The ribosomal silencing factor RsfS from Erysipelotrichaceae sets an antibody a mixed chemical problem. The site in question places aromatic and aliphatic side chains among acidic groups and polar loops, so a binder has to cover greasy surface without stranding charges away from water.

The target sequence: MNQTLETILKSIDKAKGYNTIVYDFNKFNPFIDYVVITTASNLRQVNALADYIREDLLKEQLPLKHIEGNKESKWVLVDADSVVVHIFEENERSVYALEKLYAGCDRVNF

The starting antibody Fv: VH: QVQLVQSGAEVKKPGASVKVSCKASGYTSILTIAHWVRQAPGQGLEWMGRIVTFLGEAKYAPRLQDRVTMTRDTSTSTVYMELSSLRSEDTAVYYCARLSLKYYYKFYWGQGTTVTVSS VL: DVVMTQSPLSLPVTLGQPASISCKSSQSLDDSGFGTKLNWFQQRPGQSPRRLIYEASNRDSGVPDRFSGSGSGTDFTLKISRVEAEDVGVYYCMQSVQDPYTFGQGTRLEIK

Computed backbone of the complex, before any changes:
């Protein structure tokens, strides 16, 4: 398993993200291996997820290119080079719309 | 490989509204956020707001919040910015900039739309 | 609003020589779980802006390695190691730590 993906999934578990889905994106993009979607119940937890992912990637000396969003964002994108993470606040229908975008991708069991 | 084309120049009177479009072509399925930025003649850049395209959720600069609306049409890969109650100080070039998830973390920019507000 | 102050506002440079632009913010741009929210943009004459640097030091895709960004907290610098003719234009820093996003006044780079 990709070490970046493993680290991100552990960070999500620590910050209590839920309804987490992993898509294998290799068939559709030469630069992105996995797309992760996870859910937070409020803005504080969105921020905590982003913070844990950033800290744990830095601690493991794994790549983190960018986090799109700020403290007020209900949707945050983490670009960890080969892994991209979507963090959503629960009250957004967005999870289902984003799942439609990735419907052609294989899910990864974890 | 993504191209952004904005609607043409507009001349408006004070009190009117303008709606600027920004259509993406190419590999558009991964465009996630659109920002709108304007530039008055001879001036710097001013951020107007952003819309998360697949959510339809928008956030606006507080100074413009009661006059600006951002929307999108996912079927045509187009985002819109509408500014109402136009004033002469709204004369500017309006740019859209859209984030791509595919091919690299990258912003693509439209060519700009000149809006002139004159009486 | 976060105030972004650039210096110099006008920067004449001889071709092939280095250039340096300073940007200072009225508050820290370090955003804990979101990184350092400082961006640099280039606007060539008659063109749309183009992002050069994000998160203070990361070059955007397609940006030549002669451009580099550094800094943290409230003090940031954009450097061009060897200025080329195509580098003429106005350079803006921008913060994205909080809404509304705000730009510096711009620095006009010219070849003398």
């Amino acid at each position: 398993m990709n070490q970046t993906l493993e680290t991100i999934l552990k960070s999500i578990d620590k910050a209590k993200g839920y309804n987490t889905i992993v898509y294998d994106f290799n068939k559709f993009n030469p630069f992105i291996d996995y797309v992760v979607i996870t859910t937070a119940s409020n803005l504080r937890q969105v921020n905590a997820l982003a913070d844990y992912i950033r800290e744990d990637l830095l601690k493991e000396q794994l790549p983190l290119k960018h986090i799109e969003g700020n403290k007020e964002s209900k949707w945050v994108l983490v670009d960890a080079d080969s892994v991209v993470v979507h963090i959503f606040e629960e009250n957004e229908r967005s999870v289902y719309a984003l799942e439609k975008l990735y419907a052609g991708c294989d899910r990864v069991n974890f | 490989q993504v191209q952004l084309v904005q609607s043409g120049a507009e001349v408006k009177k004070p009190g009117a509204s303008v709606k600027v479009s920004c259509k993406a072509s190419g590999y558009t399925s991964i465009l996630t956020i659109a920002h709108w930025v304007r530039q008055a003649p001879g001036q710097g850049l001013e951020w107007m707001g952003r819309i998360v395209t697949f959510l339809g959720e928008a956030k606006y600069a507080p100074r413009l919040q009661d006059r600006v609306t951002m929307t999108r049409d996912t079927s045509t890969s187009t985002v819109y910015m509408e500014l109402s109650s136009l004033r002469s100080e709204d004369t500017a070039v309006y740019y859209c900039a859209r984030l791509s998830l595919k091919y690299y973390y990258k912003f693509y920019w439209g060519q700009g739309t000149t809006v002139t507000v004159s009486s | 609003d976060v105030v972004m102050t650039q210096s110099p506002l006008s920067l004449p440079v001889t071709l092939g020589q280095p250039a340096s632009i300073s940007c200072k913010s009225s508050q820290s741009l370090d955003d804990s779980g979101f990184g350092t929210k400082l961006n640099w943009f280039q606007q060539r004459p008659g063109q749309s802006p183009r992002r050069l640097i994000y998160e203070a030091s990361n070059r955007d895709s397609g940006v030549p390695d002669r451009f580099s960004g550094s800094g943290s907290g409230t003090d940031f610098t954009l450097k061009i190691s060897r200025v080329e003719a195509e580098d003429v234009g106005v350079y803006y820093c921008m913060q994205s730590v909080q809404d509304p996003y705000t730009f510096g006044q711009g620095t006009r780079l010219e070849i003398k």

All structures and binding effects here are computational predictions, not measurements. H: and L: mark the antibody's heavy and light chains, and target residues have no prefix. Numbering runs sequentially along each chain.

## L:Tyr54→His

The framework residue L:Tyr54 rests against the target's His66. Does histidine here send predicted binding up, down or nowhere?

Essentially nowhere, so the starting design remains the current lead. The smaller ring only grazes Lys65 and His66, while H:Lys102 gains contacts with Phe31, Ile32 and Asp81 that may offset the loss.

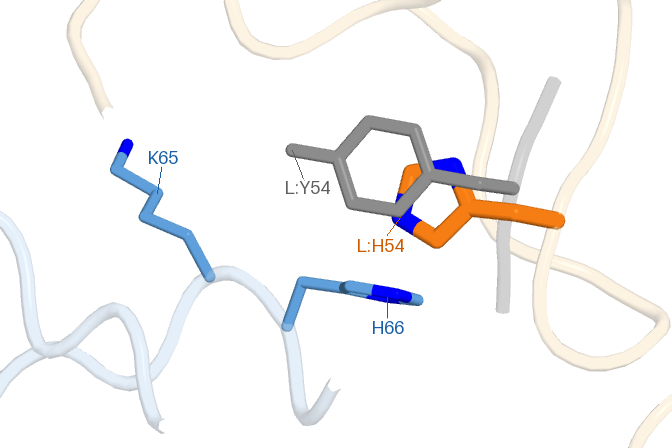
L:Tyr54→His beside Lys65 and His66, with the old side chain gray, the new one orange and target residues blue. Dashes in these pictures mark polar contacts in a single prediction; the discussion ignores those that don't recur across predictions.

## L:Gly33→Val

L:Gly33 only brushes Asp51, Arg54 and Ile67. Would a design with valine here be expected to bind less well?

No, it is predicted to bind far better, and it becomes the current lead. Valine settles against Ala50 and Asp51 on a target helix. It probably fills space that glycine leaves empty, and may also stiffen its own loop.

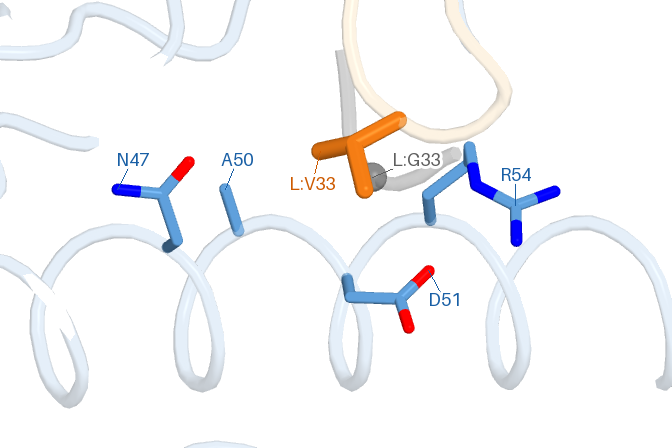
L:Gly33→Val with Asn47, Ala50, Asp51 and Arg54.

## H:Leu99→Asn and L:Phe34→His

H:Leu99 touches Glu68, and L:Phe34 lies among Asn47, Ile67, Gly69, Asn70, Lys71 and Val76. Where does a design with both made polar land relative to the current lead?

Far below it in predicted binding. H:Asn99 hardly reaches Glu68. L:His34 hydrogen-bonds to Asn47 and the Asn70 backbone but loses Ile67 and Lys71. The new bonds seem not to repay the lost packing, though neither mutation can be blamed alone.

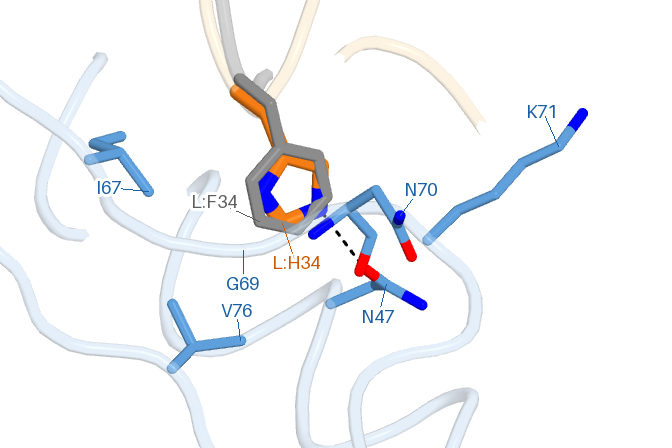
L:Phe34→His among Asn47, Ile67, Gly69, Asn70, Lys71 and Val76.

## L:Phe34→Gly

This mutation removes the ring that covers Ile67, Val76 and the loop from Gly69 to Lys71. Is the prediction better, worse or a tie?

Far worse, and the antibody can no longer be placed reliably on the target. Since nothing else is mutated, the ring looks like an anchor, although glycine's flexibility may add to the damage.

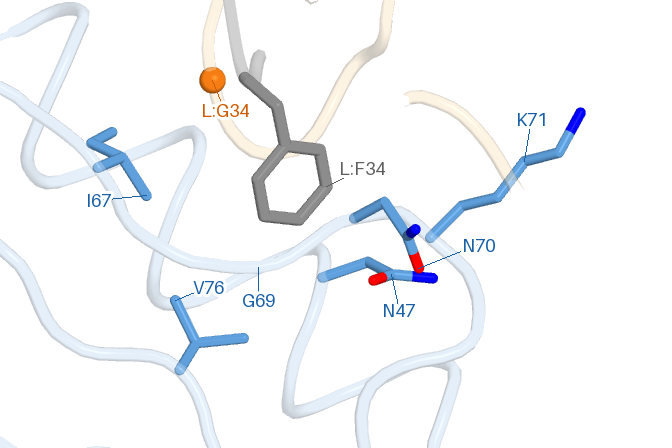
L:Phe34→Gly with Asn47, Ile67, Gly69, Asn70, Lys71 and Val76.

## H:Tyr105→Met and L:Phe34→His

H:Tyr105 leans on His66 and hydrogen-bonds to it, while L:Phe34 covers the patch around Ile67 and Val76. With both replaced, is predicted binding up, down or flat?

Sharply down, with no dependable pose from which to read contacts. Both designs containing L:His34 fare badly, which casts suspicion on it, but each carries a second mutation.

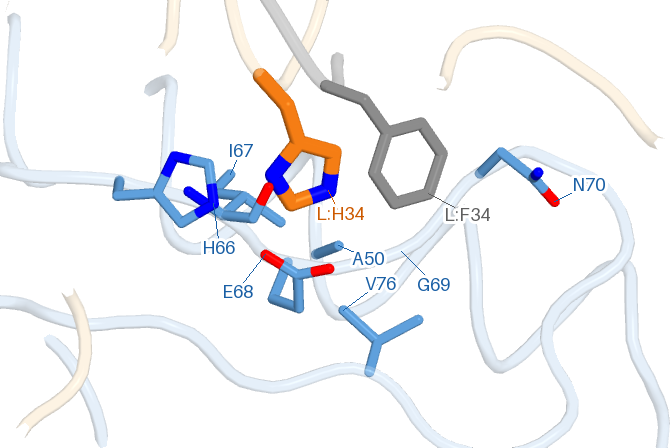
L:Phe34→His, with the variant laid onto the earlier pose, near His66, Ile67, Gly69, Asn70 and Val76.

## L:Val97→Lys

L:Val97 makes only glancing contact with Asn70. Would lysine weaken the modelled binding?

No, it comes out about the same, and the current lead keeps valine. Lysine also just skims Asn70, suggesting that this position is too peripheral for the added charge to matter.

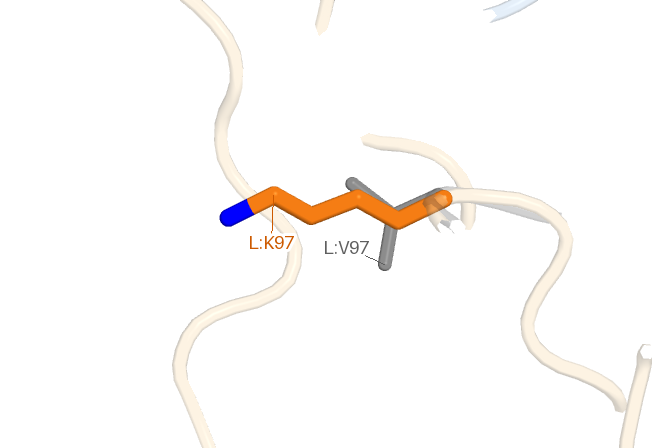
L:Val97→Lys, with no target residue close enough to draw.

## H:Tyr103→Ser

H:Tyr103 lies against the target's Phe31. Where does a design with serine rank in predicted binding?

Above the current lead, which it replaces. Serine makes no lasting target contact, but the pose shifts: H:Ile33 gains Glu68, H:Phe54 gains His86 and H:Leu55 gains Trp75, while H:Leu101 leaves Leu77. Shedding the bulky ring may let the rest of the heavy chain sit more favorably.

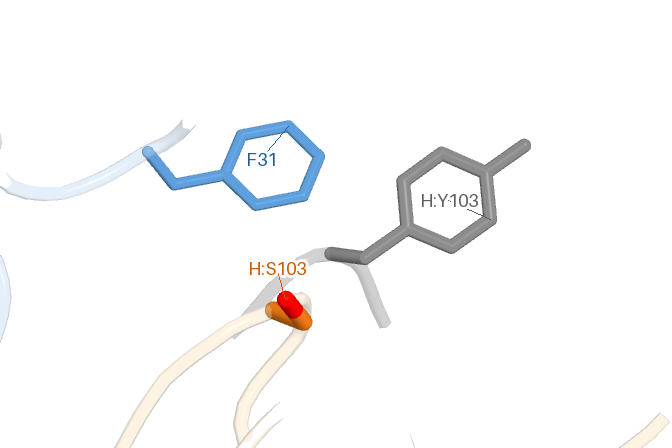
H:Tyr103→Ser near Phe31, with the old binder laid onto the new pose.

## H:Ser103→Trp and L:Val33→Asp

H:Ser103 has no consistent partner on the target, whereas L:Val33 sits on Ala50 and Asp51. Does this pair of mutations compute as better, worse or a tie?

Far worse. The pose moves, and H:Trp103 finds no stable contact. L:Asp33 touches Asn47 and Asp51, bringing two carboxylates together. Repulsion is a plausible cause, though the tryptophan may contribute.

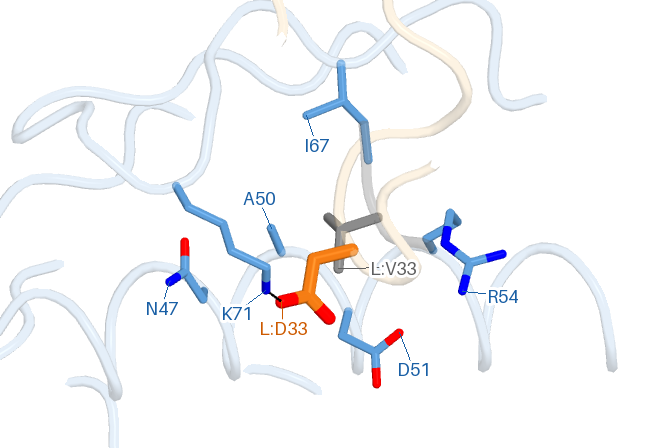
L:Val33→Asp with Asn47, Ala50, Asp51 and Arg54.

## H:Leu31→Gly and L:Phe34→Met

H:Leu31 grazes Leu77, His86 and Tyr102, and L:Phe34 now covers Ile67 through Asn70 plus Val76. Do these mutations move predicted binding up or down, or leave it flat?

Down. H:Gly31 makes no steady contact, and in a shifted pose L:Met34 touches Asn47, Gly69, Asn70 and Val76 but loses Ile67 and Glu68. A flexible chain may substitute poorly for a flat ring, but the two effects cannot be separated.

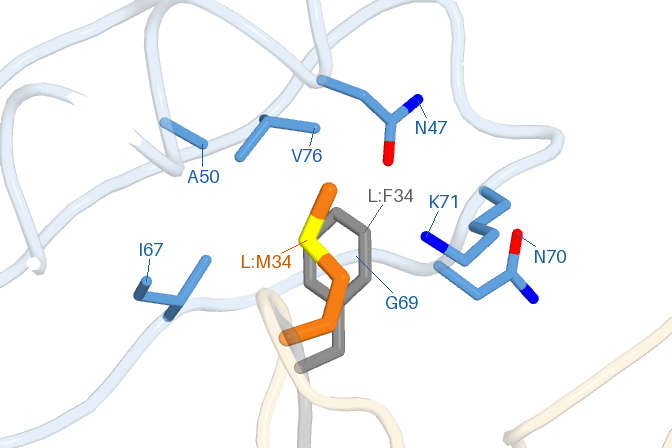
L:Phe34→Met among Asn47, Ile67, Gly69, Asn70 and Val76.

## H:Val52→Asn

H:Val52 presses against Trp75. Would asparagine be expected to bind less well?

Yes, less well. It still meets Trp75, but the pose shifts and H:Leu55 loses both Trp75 and Leu98. An amide is costly to strip of water, so it probably suits this greasy cluster less than valine does.

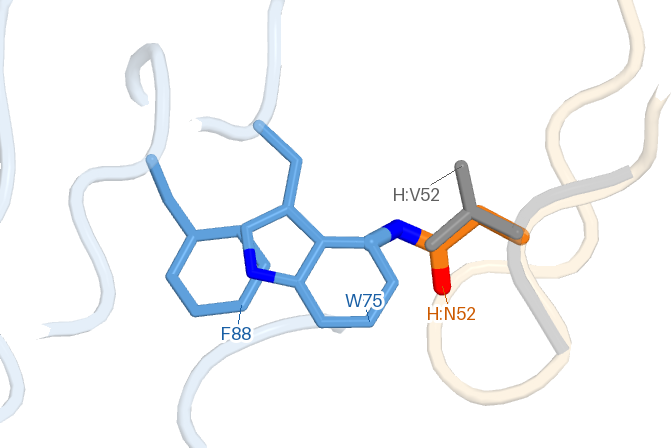
H:Val52→Asn near Trp75 and Phe88, with the old binder laid onto the new pose.

## L:Lys37→Tyr

In the current lead, L:Lys37 lightly touches Ile67 and Gly69. Where does tyrosine put the design?

Far below the lead in predicted binding. Tyrosine hydrogen-bonds to the Gly69 backbone and contacts Asn70, yet H:Leu55 and H:Leu101 both lose Trp75. The ring may win its local contacts at the expense of heavy-chain packing.

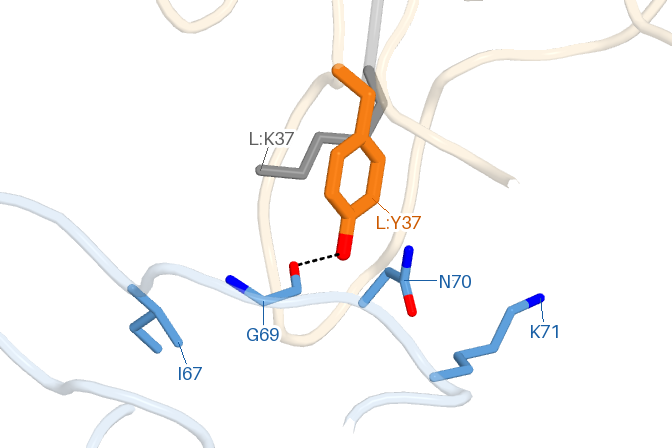
L:Lys37→Tyr beside Ile67, Gly69, Asn70 and Lys71.

## H:Leu55→Asn

H:Leu55 nestles among Trp75, Phe88, Ser94 and Leu98. Is asparagine predicted to be better, worse or a tie?

Roughly a tie, so leucine stays. Asparagine keeps only Ser94, but the pose adjusts, bringing H:Thr32 onto Trp75 and H:Phe54 onto the target's Leu101. Those gains may compensate.

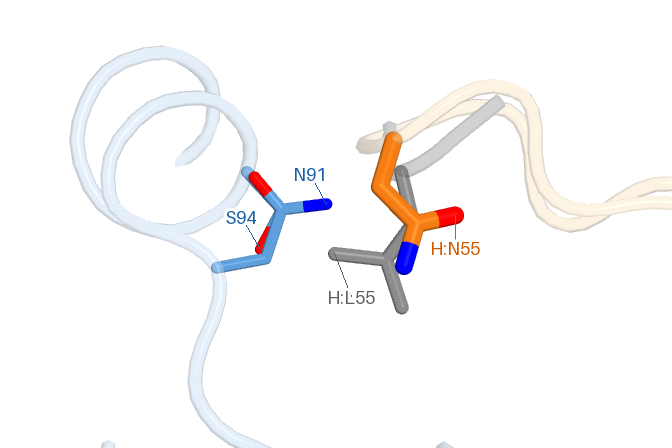
H:Leu55→Asn near Asn91 and Ser94, with the old binder laid onto the new pose.

## H:Ala58→Thr and H:Ser103→Val

Neither H:Ala58 nor H:Ser103 holds a steady contact with the target. With both mutated, does predicted binding rise, fall or stay flat?

It rises, and both mutations join the current lead. H:Val103 reaches Phe31, while H:Thr58 still has no regular partner. Valine may recover a hydrophobic contact without tyrosine's bulk, though an indirect contribution from threonine cannot be excluded.

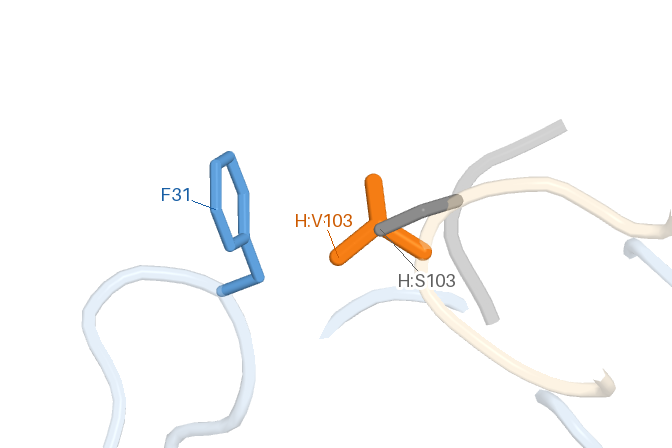
H:Ser103→Val beside Phe31.

## H:Glu57→Val

H:Glu57 sits at the fringe of Glu92 and Ser94. Would valine be predicted to bind less well?

Yes, even though it removes an acid near another acid. Valine merely brushes Ser94, H:Leu55 loses that residue, and H:Lys102 loses its salt bridge to Asp81. The cost may be indirect, since the mutated residue's own contacts do not explain it.

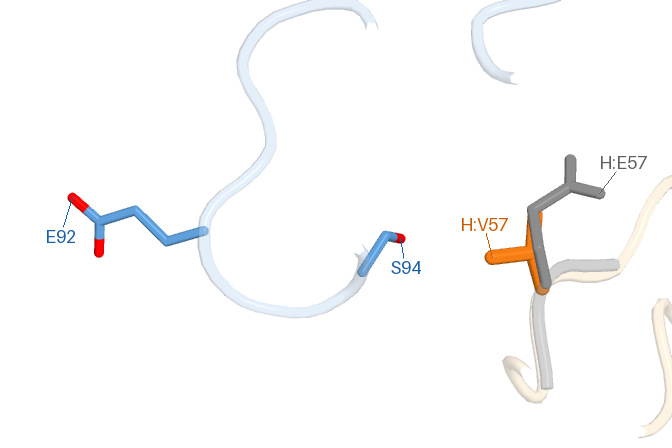
H:Glu57→Val near Glu92 and Ser94.

## What RsfS asks of a binder

The best design overall carries L:Gly33→Val, H:Ala58→Thr and H:Tyr103→Val, and is predicted to bind far better than the start.

Its sequence: VH: QVQLVQSGAEVKKPGASVKVSCKASGYTSILTIAHWVRQAPGQGLEWMGRIVTFLGETKYAPRLQDRVTMTRDTSTSTVYMELSSLRSEDTAVYYCARLSLKVYYKFYWGQGTTVTVSS VL: DVVMTQSPLSLPVTLGQPASISCKSSQSLDDSVFGTKLNWFQQRPGQSPRRLIYEASNRDSGVPDRFSGSGSGTDFTLKISRVEAEDVGVYYCMQSVQDPYTFGQGTRLEIK

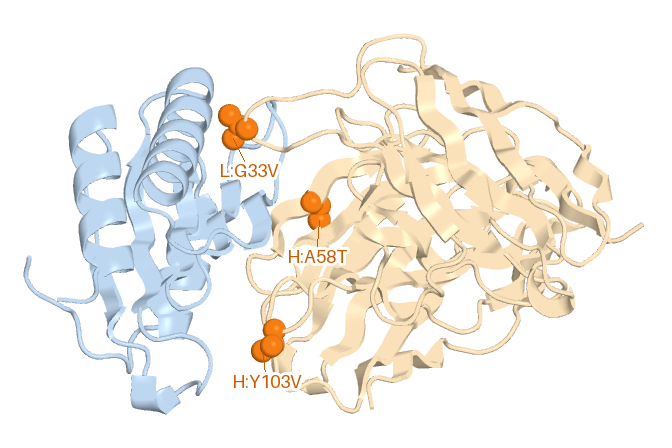
The whole final complex, with the target pale blue, the binder pale orange and side chains that differ from the start as orange spheres.

On the light chain, the predictions favor two adjacent hydrophobic residues: compact L:Val33 against Ala50 and Asp51, and aromatic L:Phe34 across Ile67 to Asn70 and Val76. Every design that replaces that phenylalanine falls behind.

On the heavy chain, they favor a nonpolar cluster around Trp75, formed by H:Ile33, H:Val52, H:Phe54 and H:Leu55. Asparagine is tolerated in place of H:Leu55 but not H:Val52. At H:103, beside Phe31, designs with serine or valine outrank those with large aromatics. H:Lys102 forms modelled salt bridges with Asp79 and Asp81, although no mutation tests it directly.

The predictions argue against tyrosine at L:37, valine at H:57 and, less certainly, an acid facing Asp51. They also favor judging each mutation across the whole interface, because a new hydrogen bond can arrive alongside lost packing elsewhere.